Biochemist: The target is a pentapeptide repeats family protein from Streptomycetaceae: MDRQQGHPRRLPRLQADGRHAEDVTLDDVLFENCKLDYSTFTRVRTVGPLIFSQCFLRETTFDAADLSTAAFEGCDLRLAEFGGGTYRHLDLRGNDLSQLRGLASLKQVIIDHGQTPQLAEALAAELDVTYGEDLDDK

The starting minibinder is: MSDDDIEQSIITKRKDGVTYRIEFTKKGITLIPSGEGEPDLEDPDLLAIMKLSLSYWLEEIRKNQ

Folding the sequences together gives this model.
Amino acid sequence: MDRQQGHPRRLPRLQADGRHAEDVTLDDVLFENCKLDYSTFTRVRTVGPLIFSQCFLRETTFDAADLSTAAFEGCDLRLAEFGGGTYRHLDLRGNDLSQLRGLASLKQVIIDHGQTPQLAEALAAELDVTYGEDLDDK
Amino acid sequence: MSDDDIEQSIITKRKDGVTYRIEFTKKGITLIPSGEGEPDLEDPDLLAIMKLSLSYWLEEIRKNQ
Repeated sequence: MDRQQGHPRRLPRLQADGRHAEDVTLDDVLFENCKLDYSTFTRVRTVGPLIFSQCFLRETTFDAADLSTAAFEGCDLRLAEFGGGTYRHLDLRGNDLSQLRGLASLKQVIIDHGQTPQLAEALAAELDVTYGEDLDDK
Repeated sequence: MSDDDIEQSIITKRKDGVTYRIEFTKKGITLIPSGEGEPDLEDPDLLAIMKLSLSYWLEEIRKNQ
């Protein structure tokens, strides 16, 4: 009698296995204000819209993932890593990209022109460059 | 339970036509199905999505003891 009323339900007991999703299909999903720091998304397959809104994704790894056409809105992406996978038209506008890792994988992503120096900064860190200023002070 | 207590939420529309809203609060996790379909609480992708936030939420509850 109550199948269409959508009343709240308590879930079965879940077994915690850390912050890991492997071989999961993400079909029309919105993560809103989620704390996903240090998570791993391995071989996740995106079907339909995928949006991370106001999420904390520090040191999160996407490995062999298909995030094509997904979006991050107002997220903390410090030290997030994009490994092998597909990221065509991934929307990264409105985020600080200066500490991203795995930049070689981010082909065909969407950014604002003003984010280009952020990617340069992330690349310098990934390549472990030496800045000339640091050579003067020993 | 009020909406002011919601710390995290996940919203997913599954192909069965049911929209699942998962709300994480200090008092627990609430799953709110809506729409025309019959809820499938054994959907492994739904459970995997919820698990992603579970360990962090449990740590937050423990800190607030």

Structural biologist: Every structure and outcome here is a computer's prediction of the interface, not a laboratory measurement.

Biochemist: The binder's I11, in its first strand, rests on the target's L30 and shares backbone hydrogen bonding with it. What does I to P at position 11 do?

Structural biologist: The predicted effect is negative, and no reliable pose emerges. Proline lacks a backbone NH and fits strands poorly, so it probably disrupts the pairing with the target.

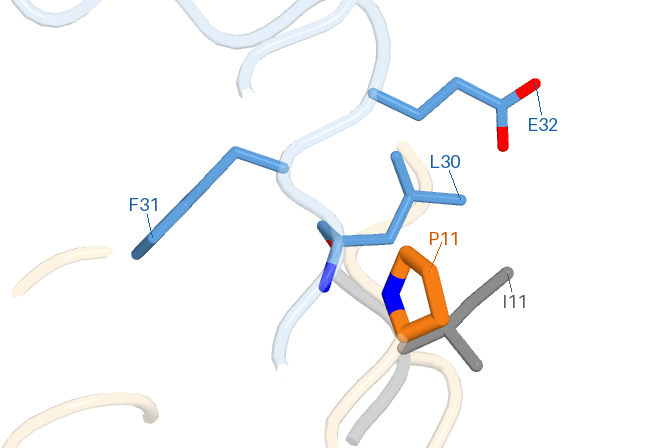
I to P at position 11, with the old side chain gray, the new one orange and the target's L30, F31 and E32 blue. These views use one predicted model apiece and draw its polar contacts as dashes; some don't hold up in repeat predictions, and the text doesn't count them.

Biochemist: In the binder's helix, L52 lies against the target's R19, H20, A21 and F41. What about L to F at position 52?

Structural biologist: The predicted effect is neutral. The ring trades the target's F41 for L36, and the binder shifts. Its E60 gains a salt bridge to the target's R19, but its K63 nears that same positive charge and other packing is lost. The changes may cancel, and the template stays.

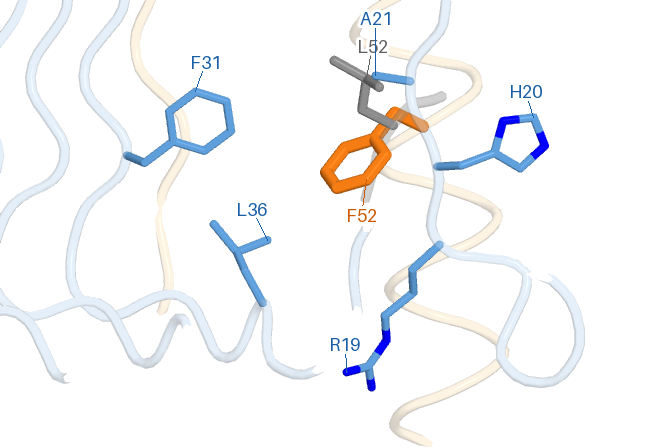
L to F at position 52, with the target's R19, H20, A21, F31 and L36.

Biochemist: The binder's loop residue E7 only grazes the target's N33. And E to K at position 7?

Structural biologist: That has a negative predicted effect, leaving the placement uncertain. So faint a contact explains little, though a positive charge may be unwelcome toward the target's K35.

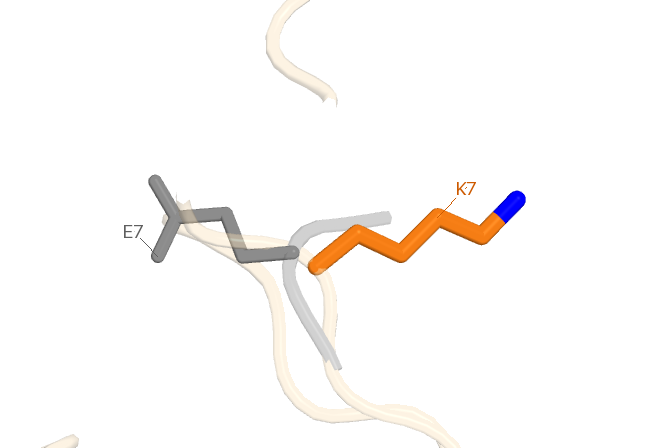
E to K at position 7.

Biochemist: The binder's E60, in the helix, brushes the target's K35. How does E to K at position 60 fare?

Structural biologist: The predicted effect is negative, with no dependable pose. Lysine beside lysine plausibly turns a weak attraction into repulsion.

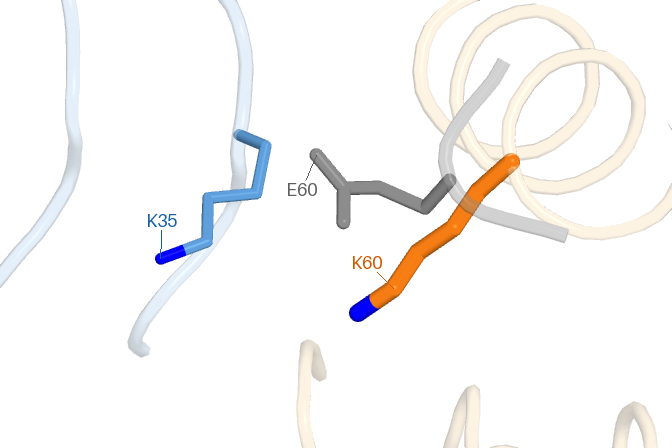
E to K at position 60, with the target's K35.

Biochemist: Take E to T at position 7, where the glutamate skims the target's N33.

Structural biologist: Here the predicted effect is negligible, so the template stands. The threonine's backbone hydrogen-bonds to the target's N33, while the binder's L52 loses the target's H20. Negative charge seems dispensable at this position.

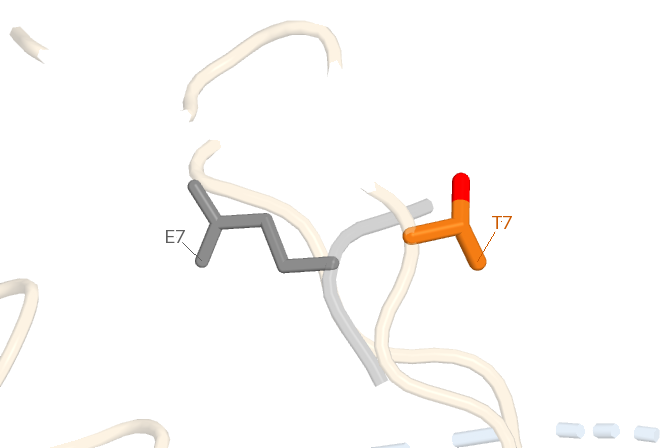
E to T at position 7.

Biochemist: And shortening that same glutamate, with E to D at position 7?

Structural biologist: The predicted effect is neutral too. The same backbone bond forms, and in a shifted pose the binder's R21 pairs with the target's E32, but I49 and L52 lose the target's F31 and H20, respectively. Position 7 appears tolerant, apart from lysine.

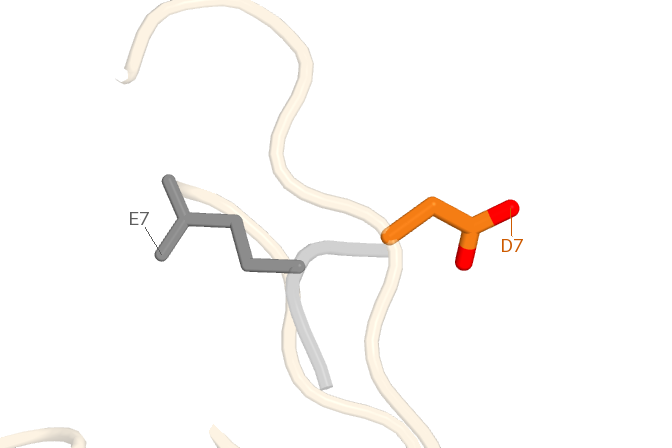
E to D at position 7.

Biochemist: What about I to W at position 11, where the binder pairs with and leans on the target's L30?

Structural biologist: For tryptophan the predicted effect is negative, and the complex has no trustworthy pose. Its backbone can still hydrogen-bond, so the trouble may be bulk, or the loss of isoleucine's strand-favoring branched shape.

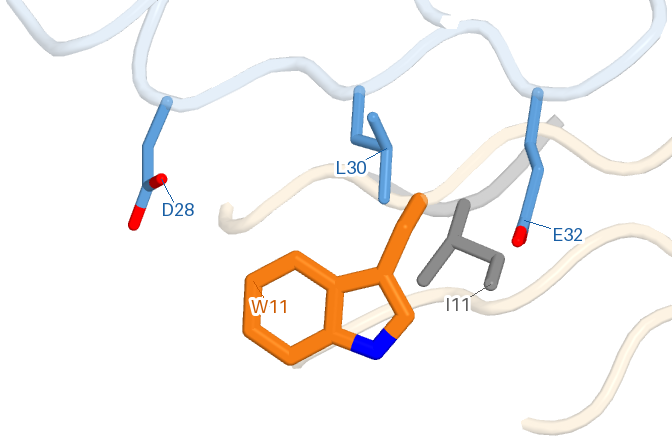
I to W at position 11, with the target's D28, L30 and E32.

Biochemist: The binder's helix residue D45 contacts the target's V24 and T25 and hydrogen-bonds to T25's backbone. What follows from D to T at position 45?

Structural biologist: The predicted effect is positive, and this becomes the template. Threonine hydrogen-bonds to the backbone of the target's T25 and D27 and nestles against L26. The pose moves, giving up some contacts but adding salt bridges from the binder's R14 and E60 to the target's D27 and R19, respectively. A small, uncharged hydroxyl side chain probably suits this acidic stretch better than another carboxylate.

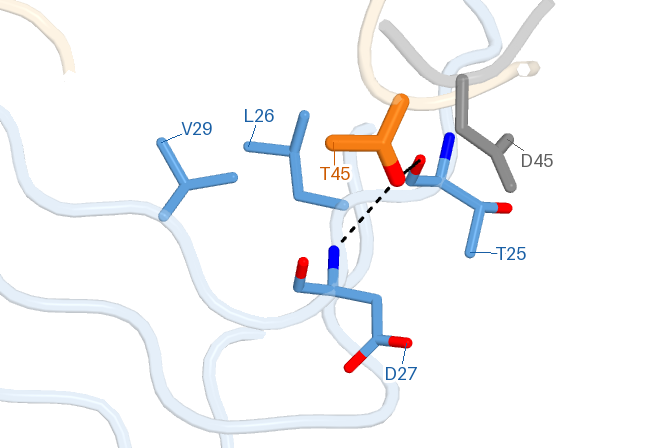
D to T at position 45, with the target's T25, L26, D27 and V29.

Biochemist: The binder's P33, in its third strand, has no consistent contact with the target. What of P to V at position 33?

Structural biologist: It has a positive predicted effect and is carried forward. Valine makes no lasting contact either, but the binder's Q8 gives up several contacts and bonds through its backbone to the target's N33, while the binder's S9 engages the target's N33 and C34. The contacts don't reveal why; perhaps valine regularizes the binder's own sheet.

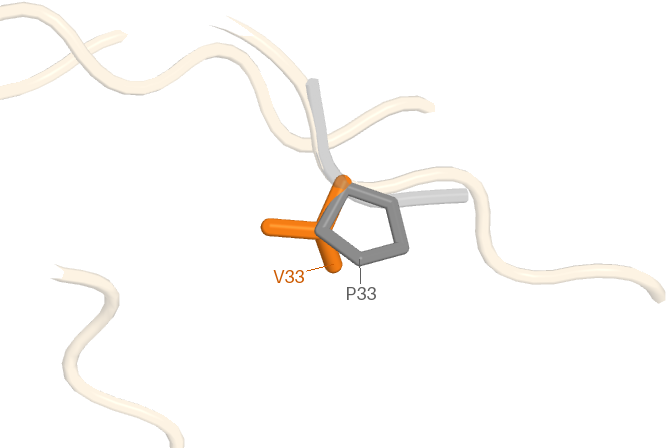
P to V at position 33.

Biochemist: In the binder's helix, Y56 lies on the target's R19 and K35 and hydrogen-bonds to K35's backbone. What happens with Y to F at position 56?

Structural biologist: The predicted effect is essentially nil, and tyrosine stays. Phenylalanine settles on the target's L36, and the binder's L52 loses the target's F41. The hydroxyl's bond looks expendable in this template.

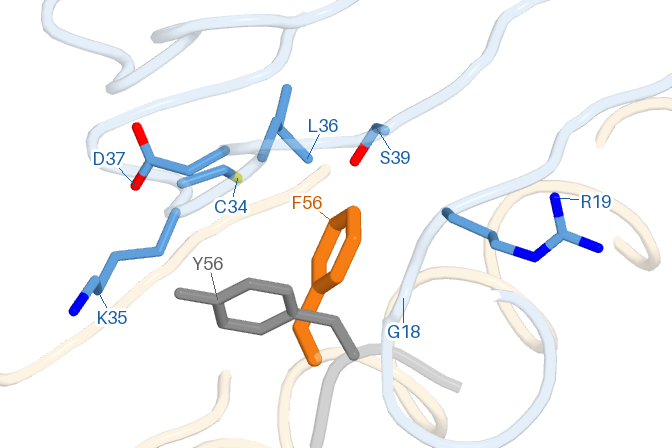
Y to F at position 56, with target residues including R19, K35 and L36.

Biochemist: The binder's first strand now pairs with the target's D28 through the backbone of R14. What does R to I at position 14 give?

Structural biologist: A strongly negative predicted effect, with no convincing pose. Isoleucine could make the same backbone bond, so the side chain is the likely cause: arginine complements the target's acidic D27 and D28, and a hydrocarbon cannot.

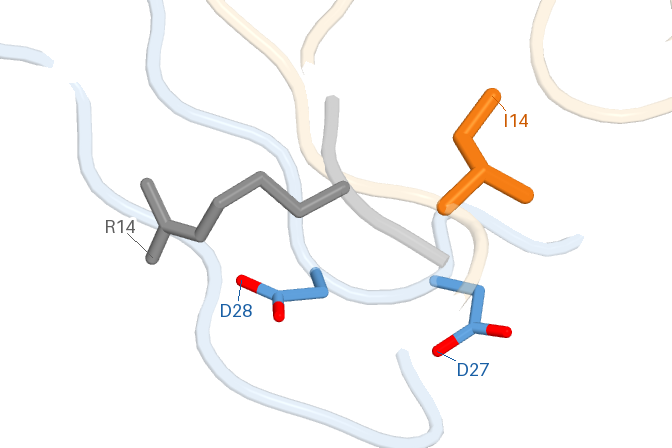
R to I at position 14, with the target's D27 and D28.

Biochemist: Next door, the binder's K13 hydrogen-bonds to the backbone of the target's D27 and touches V29. How about K to M at position 13?

Structural biologist: The predicted effect is strongly positive, making this the template. Methionine keeps only the contact with the target's V29. The pose shifts, and the binder's I6 lands on the target's N33, K35 and F56, although the binder's T45 loses the target's L26. An uncharged, greasy chain probably suits valine better than lysine does, and the distant I6 contacts may add to the gain.

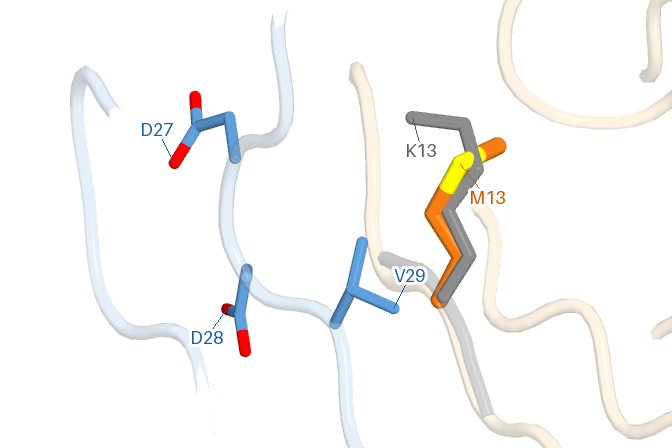
K to M at position 13, with the target's D27, D28 and V29.

Biochemist: The binder's S9, in the first strand, sits on the target's C34 and hydrogen-bonds to N33's backbone. And S to N at position 9?

Structural biologist: Its predicted effect is sharply negative. Asparagine still touches the target's C34 but bonds to K35's backbone instead. The binder's I6 loses the target's N33, and L52 loses the target's A21 and F31. The longer side chain may unsettle both strand and helix.

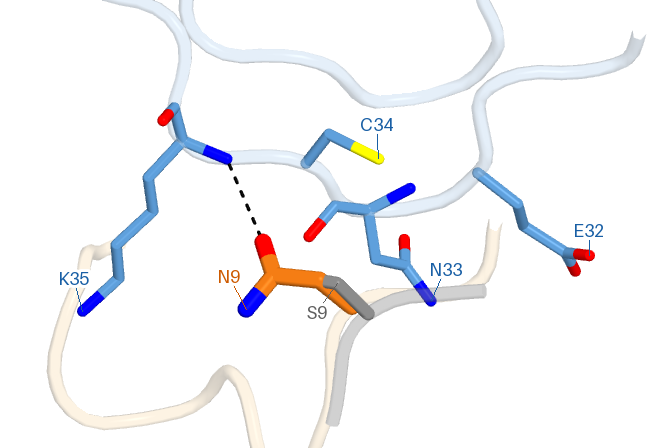
S to N at position 9, with the target's E32, N33, C34 and K35.

Biochemist: The binder's helix meets the target's V24 through A48. What about A to L at position 48?

Structural biologist: The predicted effect is negative by a wide margin. Leucine still reaches the target's V24, but the binder moves and its I6 leaves the target's N33, K35 and F56. There is probably room for only a small side chain.

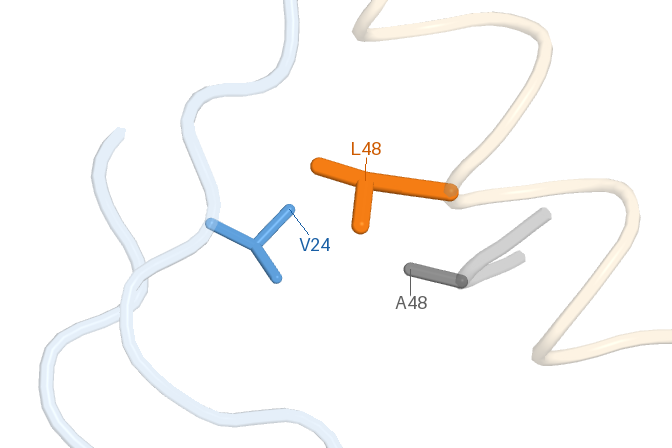
A to L at position 48, with the target's V24.

Biochemist: The binder's T12 now makes the strand's backbone link to the target's L30. What comes of T to Q at position 12?

Structural biologist: A large negative predicted effect. The link survives and the binder's E60 gains a salt bridge to the target's K35, but in the altered pose I6 loses the target's N33 and K35, and I49 loses the target's F31. The local contacts don't explain it, though threonine's branching may steady the strand.

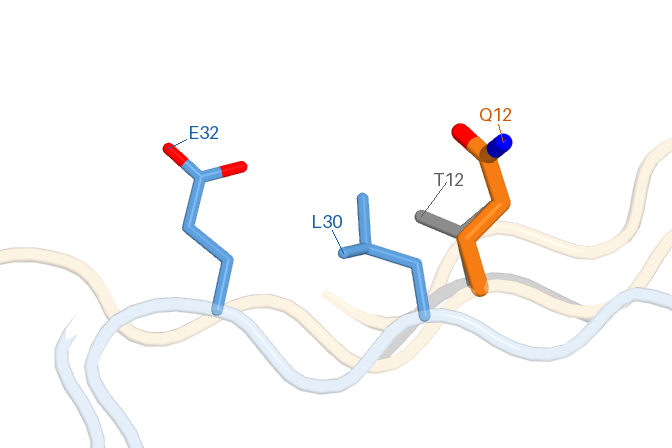
T to Q at position 12, with the target's L30 and E32.

Biochemist: In this template the binder's Y56 rests on the target's K35. What does Y to W at position 56 do?

Structural biologist: The predicted effect is heavily negative. Tryptophan moves onto the target's L36, and despite new helix contacts, the binder's I6 loses the target's N33, K35 and F56. Phenylalanine also moves to L36 without penalty, albeit in an earlier template, so the larger ring is the likelier problem.

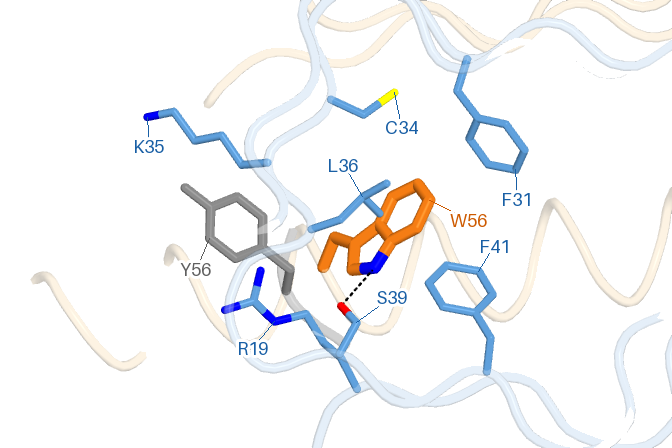
Y to W at position 56, with target residues including R19, K35 and L36.

Biochemist: Which design is best overall?

Structural biologist: The one combining D to T at position 45, P to V at position 33 and K to M at position 13. It has a confidently modelled interface and is predicted to be far better than the start: MSDDDIEQSIITMRKDGVTYRIEFTKKGITLIVSGEGEPDLEDPTLLAIMKLSLSYWLEEIRKNQ

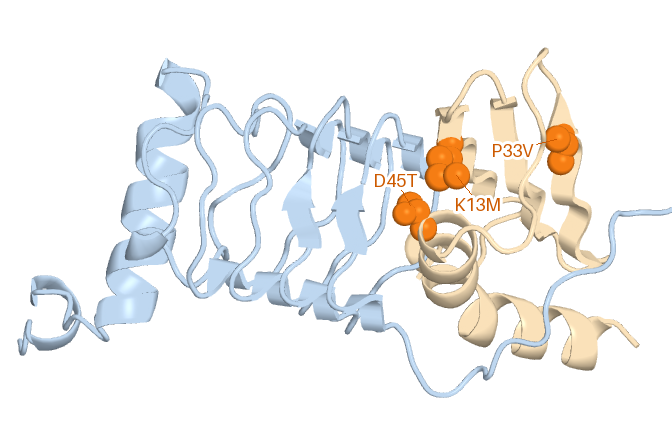
The final complex, with the target pale blue, the binder pale orange and the side chains that differ from the start as orange spheres.

Biochemist: So what does this target want from a binder?

Structural biologist: The predictions favor a paired strand beside a largely hydrophobic helix face. The binder's I10, T12 and R14 bond backbone to backbone with the target's E32, L30 and D28, one residue along from the starting register. That strand does best with small, polar S9, branched I11 and T12, nonpolar M13 on the target's V29, and positive R14 in a salt bridge with the target's D28. Ahead of it, the binder's I6 covers the target's N33, K35 and F56, contacts that recede in several poorer designs.

In the helix, the predictions favor uncharged T45 by the target's T25, small A48 on the target's V24, and tyrosine, or perhaps phenylalanine, at 56. The binder's I49 and L52 meet the target's F31, while L47, M50 and L54 gather on the target's L14 and K51 pairs with the target's D17, though of these only 52 is varied. Away from the interface, valine is preferred to proline at binder position 33.

The predictions argue against proline or tryptophan at 11, longer side chains at 9, 12 and 48, tryptophan at 56, lysine at 7 or 60, and trading the charge at 14 for a hydrocarbon.